Substitutions in a nanobody designed against a DUF5405 protein

The target was a DUF5405 domain-containing protein from the Terrabacteria group. Its modelled binding site combined the N-terminal strand, nearby loops and a helical surface formed mostly by residues near the C-terminus.

Target sequence: MIVIINEDYQVKVDNYANYTLLKAVRDESGAIKIGKDKLIEQKTIGYYSNMRQALTACIHLMLEDKYDVMELTQYLDELERLEAKFRPVLKRFREED

Starting nanobody (VHH) sequence: EVQLLESGGGLVQPGGSLRLSCAASGFTILFYFMSWVRQAPGKGPEWVSGIIGILDTTYYADSVKGRFTISRDNSKNTLYLQMNSLRAEDTAVYYCARSINYSKGGYFDYRGQGTLVTVSS

On the target, the site included Met1 to Ile4 in the strand, Ile5 to Glu7 and Lys38 to Ile40 in loops, and the helical residues Lys85, Phe86, Pro88, Val89, Arg92 and Phe93. Numbering is sequential along each chain and follows no antibody scheme. All structures and outcomes were computed rather than measured, with binding predicted from a model's interface score. Each candidate carried one substitution in the nanobody and was compared with the parent sequence, meaning the best design up to that point.

F31H, in CDR1, greatly reduced predicted binding. Phe31 had packed against target Met1, Val3, Val89, Arg92 and Phe93, with a backbone hydrogen bond to Ile4. With histidine, the nanobody could not be placed reliably, suggesting that a smaller, more polar ring suited this largely hydrophobic patch poorly.

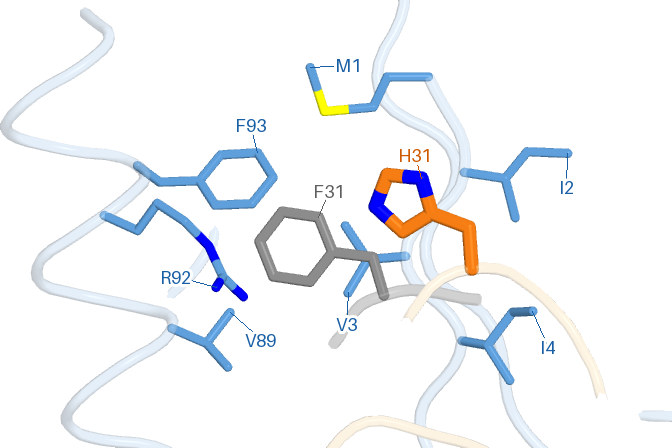
F31H, with the old side chain in gray, the new one in orange and target residues, including Met1, Val3, Val89 and Phe93, in blue. Dashes in these pictures mark polar contacts in a single prediction; a bond that most other predictions lack is treated as absent in the text.

The CDR3 substitution Y102F improved predicted binding and was carried forward. Tyr102 had hydrogen-bonded to target Glu7 and rested against Glu7 and Ile32, whereas phenylalanine kept only the Glu7 packing. Nanobody Ile54 also lost its backbone hydrogen bonds to target Ile4 and Ile5 and its packing against Ile5. The hydroxyl appeared dispensable, but these losses did not explain the gain.

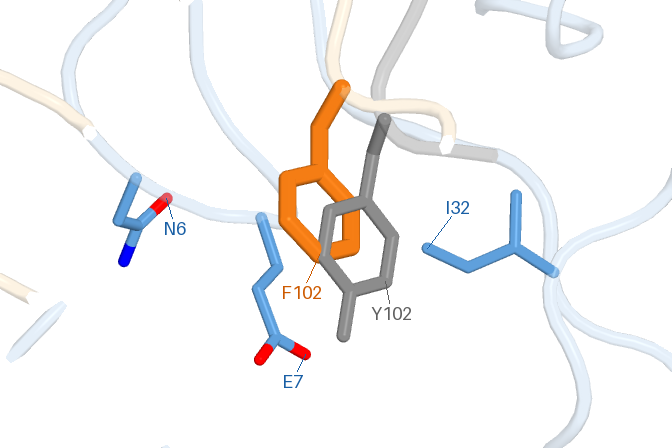
Y102F beside target Asn6, Glu7 and Ile32.

A candidate carrying I52T in CDR2 scored below the parent sequence. Ile52 had lain against target Ile4 and Asn6, while the smaller, polar threonine only grazed Asn6. Nanobody Tyr59 also lost its packing against target Glu7. New contacts from nanobody Ile54 and Leu55 to the target loop around Ile5 apparently did not compensate.

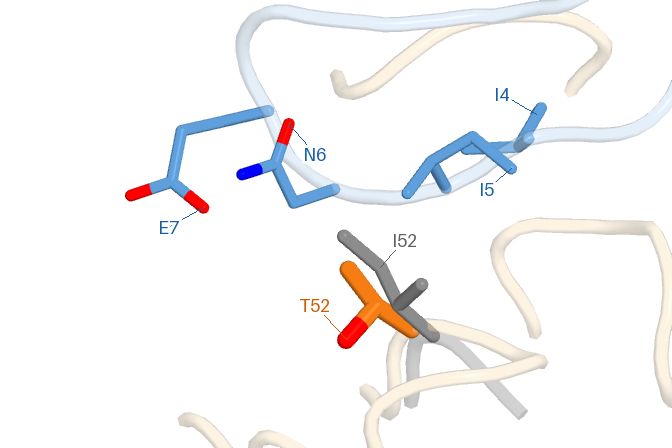
I52T with target residues Ile4 to Glu7.

With Y59R, also in CDR2, the nanobody was predicted to bind far worse. Tyrosine had both hydrogen-bonded to and packed against target Glu7. Arginine formed a salt bridge there instead, and nanobody Ile54 regained its backbone hydrogen bonds. The ring's fit may have been worth more than a charge pair made by a flexible side chain that is costly to desolvate.

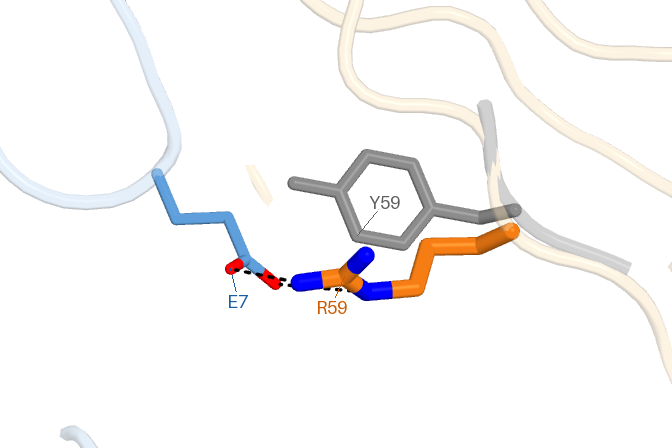
Y59R next to target Glu7.

I54D, in the same loop, was far inferior by the score. Ile54 had sat against Lys85, Phe86 and Val89 on the target helix, and the aspartate candidate yielded no dependable binding arrangement. Placing a carboxylate against this mostly nonpolar surface probably cost more than the nearby lysine could repay.

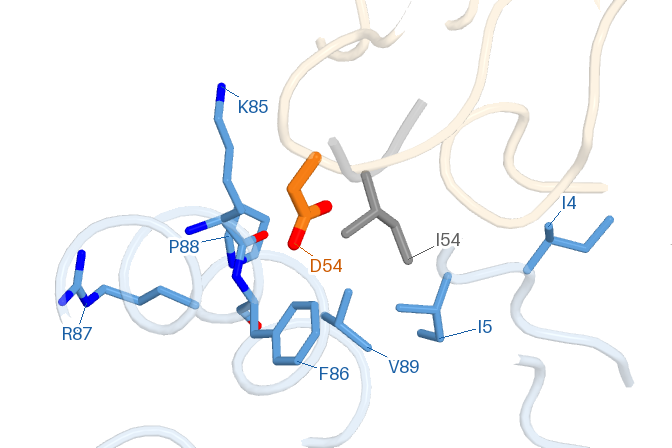
I54D laid onto the parent's pose, with target residues including Lys85, Phe86 and Val89.

I52V lowered predicted binding sharply. Valine, one carbon smaller than isoleucine, still met target Asn6 but no longer reached Ile4, although nanobody Ile54 and Leu55 gained packing elsewhere. Together with the threonine result, this suggested that side-chain length mattered at position 52. The contacts did not show why valine fared worse than threonine.

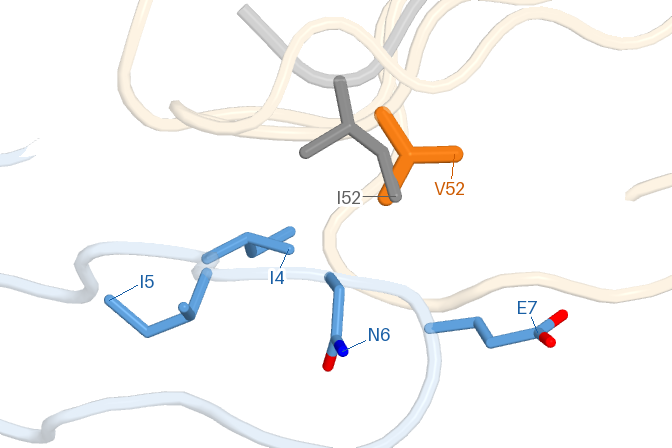
I52V alongside target Ile4, Ile5, Asn6 and Glu7.

In CDR3, N101V scored far below the parent sequence. Asn101 had contacted target Leu39 and Ile40, and valine retained only Ile40. Packing was also lost between nanobody Tyr107 and target Leu39, and between nanobody Tyr59 and target Glu7. A nonpolar side chain branched close to the backbone may have changed how CDR3 sat on this loop.

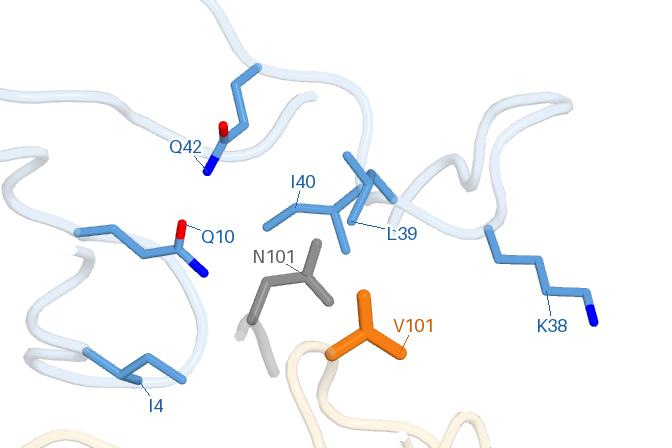
N101V with target residues including Lys38, Leu39 and Ile40.

The N101L candidate was predicted to bind much worse. Where asparagine had rested on target Leu39 and Ile40, leucine left the complex without a reliable geometry. The two side chains are similar in size, so the polar amide was probably important despite its hydrophobic neighbors.

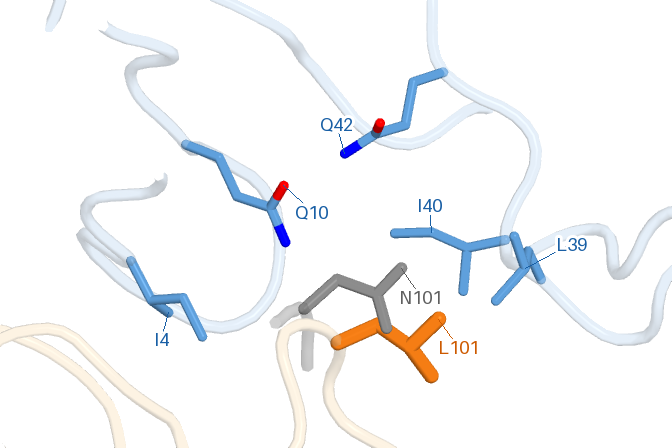
N101L near target Gln10, Leu39, Ile40 and Gln42.

L30R, in CDR1, caused a large drop in predicted binding. Leu30 had made only glancing contact with target Pro88, yet the arginine candidate could not be positioned with confidence. That small contact hardly explained the result, though repulsion from the helix bearing target Lys85 and Arg92 was a possible cause.

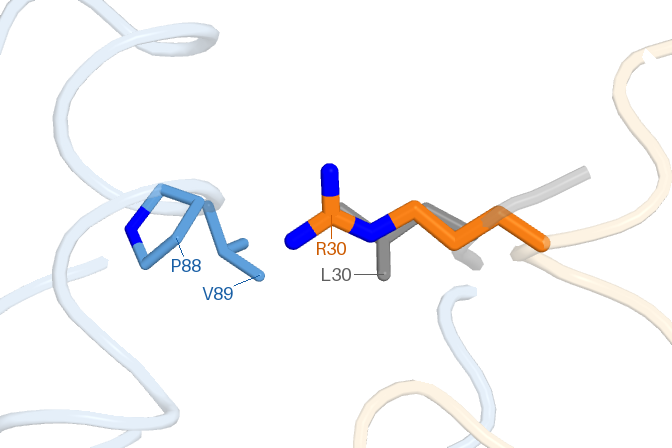
L30R beside target Pro88 and Val89.

For F31L, predicted binding was greatly reduced. Phenylalanine had spanned the target's strand and helix, from Met1 and Val3 to Val89 and Phe93, and no trustworthy complex emerged with leucine. Hydrophobicity alone seemed insufficient without the broad, flat ring.

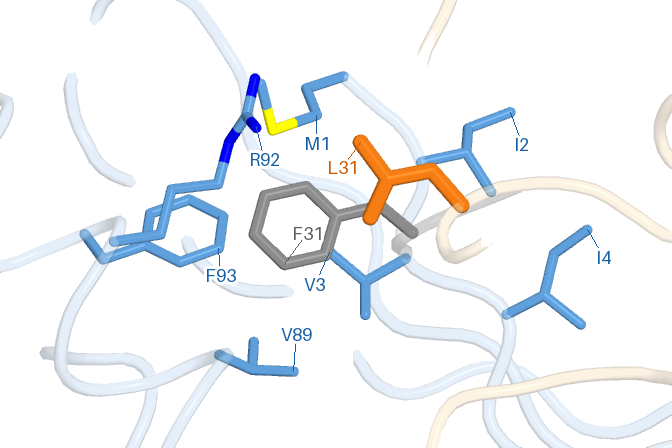
F31L among target residues including Met1, Val3, Val89 and Phe93.

N101Q scored above the parent sequence and was retained alongside Y102F. Glutamine preserved the packing against target Leu39 and Ile40 and added a hydrogen bond to the Ile40 backbone. Its extra methylene plausibly brought the amide within reach of that backbone. Elsewhere, nanobody Leu30 settled against target Pro88 and nanobody Leu55 against target Ile5, while the salt bridge from nanobody Asp56 to target Lys85 was lost.

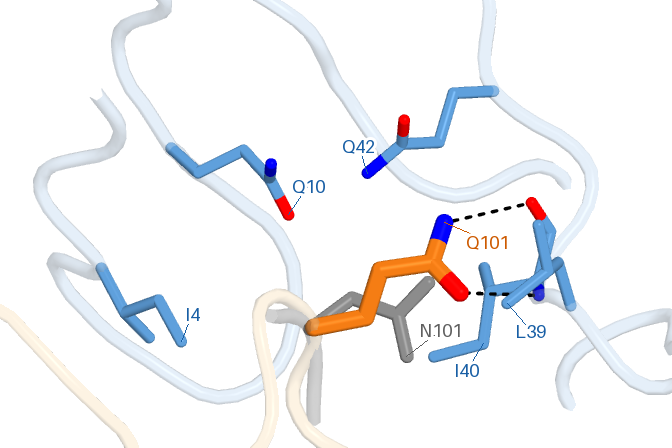
N101Q with target Ile4, Gln10, Leu39, Ile40 and Gln42.

The CDR1 substitution F33K scored far below the new parent sequence. Phe33 had only brushed target Ile4, but with lysine the binding mode became uncertain. Direct contacts offered little explanation; the ring may have supported the neighboring nanobody loops, or a charge may have been unwelcome beside Ile4.

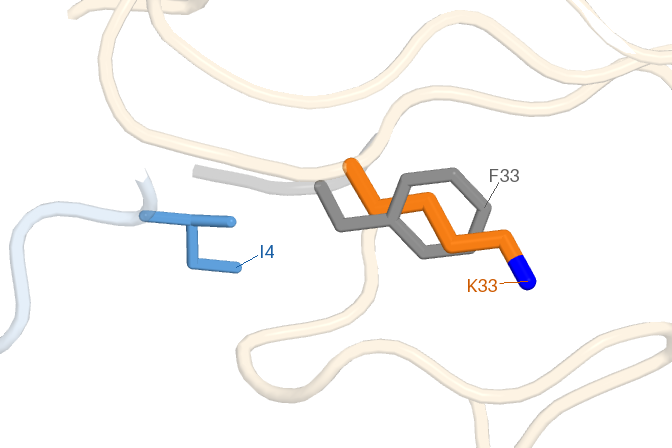
F33K next to target Ile4.

Q101S was predicted to bind far worse. Serine still touched target Ile40 but lost the hydrogen bond to its backbone and the packing against Leu39. The adjacent nanobody Ile100 also lost a backbone hydrogen bond to target Gln10. Polarity without reach appeared inadequate, consistent with a preference for an amide at position 101.

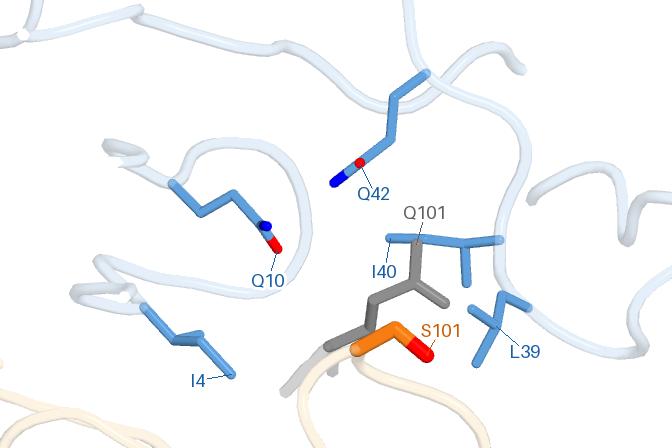
Q101S near target Gln10, Leu39 and Ile40.

With F102D, predicted binding fell steeply. Phe102 had packed against target Glu7, and aspartate put a negative charge close to that same carboxylate. Repulsion and loss of the ring probably outweighed the backbone hydrogen bonds that nanobody Ile54 and Leu55 gained with target Ile4 and Ile5.

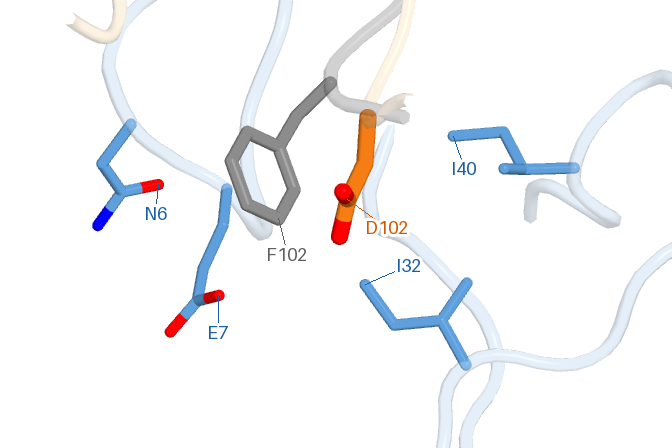
F102D with target Asn6, Glu7, Ile32 and Ile40.

The F31W candidate was inferior by the score. Tryptophan kept most of the phenylalanine contacts, including the backbone hydrogen bond to target Ile4, but exchanged Met1 for packing and a hydrogen bond with Glu96. Nanobody Thr28 switched its hydrogen bond from target Arg92 to Glu96, and nanobody Leu30 lost its packing against target Pro88. The larger ring seemed to fit only by shifting CDR1.

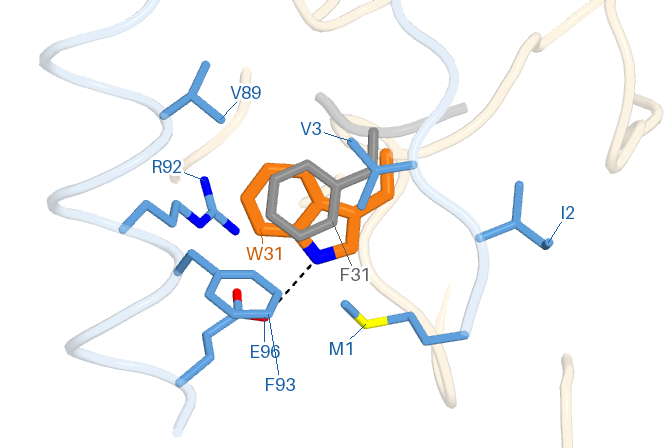
F31W among target residues including Val3, Arg92, Phe93 and Glu96.

F31Y reduced predicted binding. Tyrosine reproduced the contacts of phenylalanine, although nanobody Leu30 again came away from target Pro88. The hydroxyl gained no hydrogen bond to the target and may have been unfavorable in nonpolar surroundings. Tyrosine and tryptophan nevertheless cost less than histidine and leucine had, in keeping with a need for a sizeable aromatic ring.

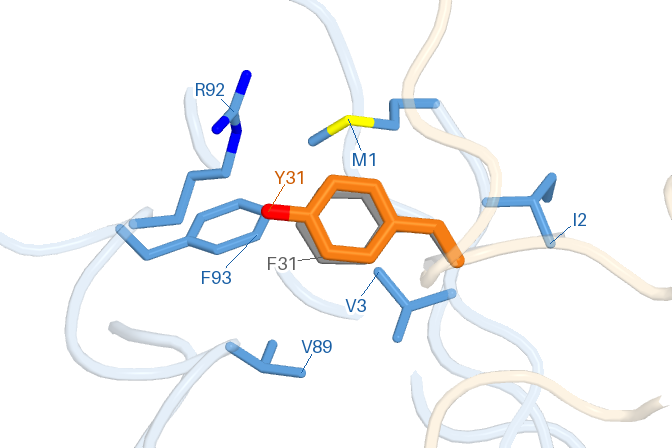
F31Y with target residues including Met1, Val3, Val89 and Phe93.

T28D, in CDR1, was predicted to bind better and was kept. Thr28 had hydrogen-bonded to target Arg92, whereas aspartate packed against it and formed a salt bridge. Nanobody Leu30 also gained contact with that arginine. Charge complementarity with the helix was the likely source of the improvement.

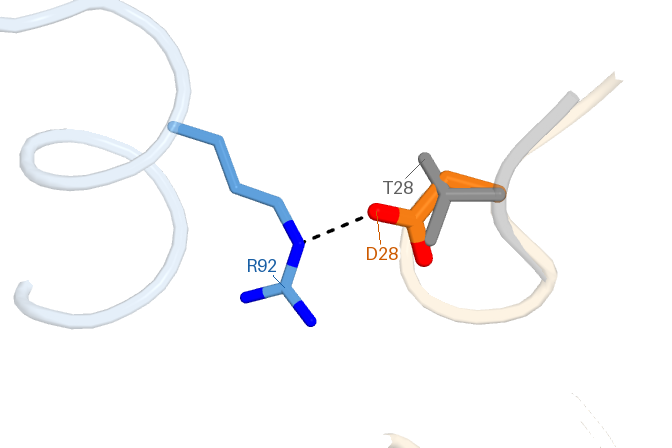
T28D beside target Arg92.

The best design overall combined T28D, N101Q and Y102F. It scored far above the starting nanobody, and its interface was predicted with confidence.

Final nanobody sequence: EVQLLESGGGLVQPGGSLRLSCAASGFDILFYFMSWVRQAPGKGPEWVSGIIGILDTTYYADSVKGRFTISRDNSKNTLYLQMNSLRAEDTAVYYCARSIQFSKGGYFDYRGQGTLVTVSS

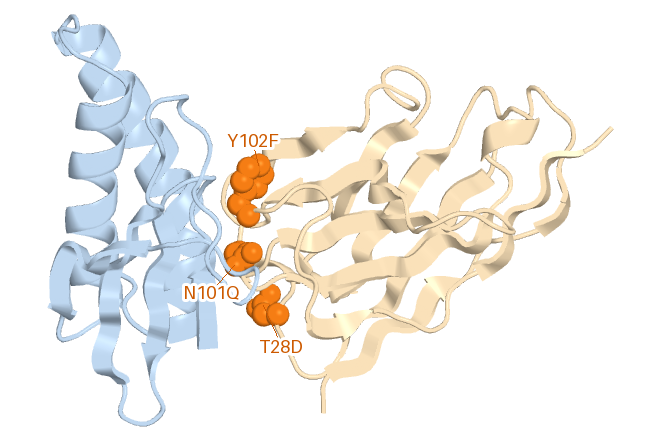
The whole final complex, with the target in pale blue, the nanobody in pale orange and the side chains changed by T28D, N101Q and Y102F as orange spheres.

Taken together, the predictions favored a binder with well-fitted hydrophobic side chains over the target's strand and helix. Nanobody Phe31 bridged the two and was preferred to every replacement tried. In CDR2, isoleucine was preferred to smaller residues at position 52, beside target Asn6, and to aspartate at position 54, against target Phe86 and Val89. Nanobody Leu55, Ile100 and Tyr107 added packing but were not varied.

Around these contacts, the predictions favored aspartate at nanobody position 28 for target Arg92, and glutamine at 101, whose final contacts included hydrogen bonds to the backbone of target Lys38 and Ile40. Target Glu7 was best met by the rings of nanobody Tyr59 and Phe102. The changes to avoid were a different ring or an aliphatic residue at 31, shortening at 52, short or purely nonpolar side chains at 101, and the charges tried at 30, 33, 54, 59 and 102. A new salt bridge improved predicted binding where it replaced a threonine hydrogen bond, but not where it displaced a packed aromatic ring.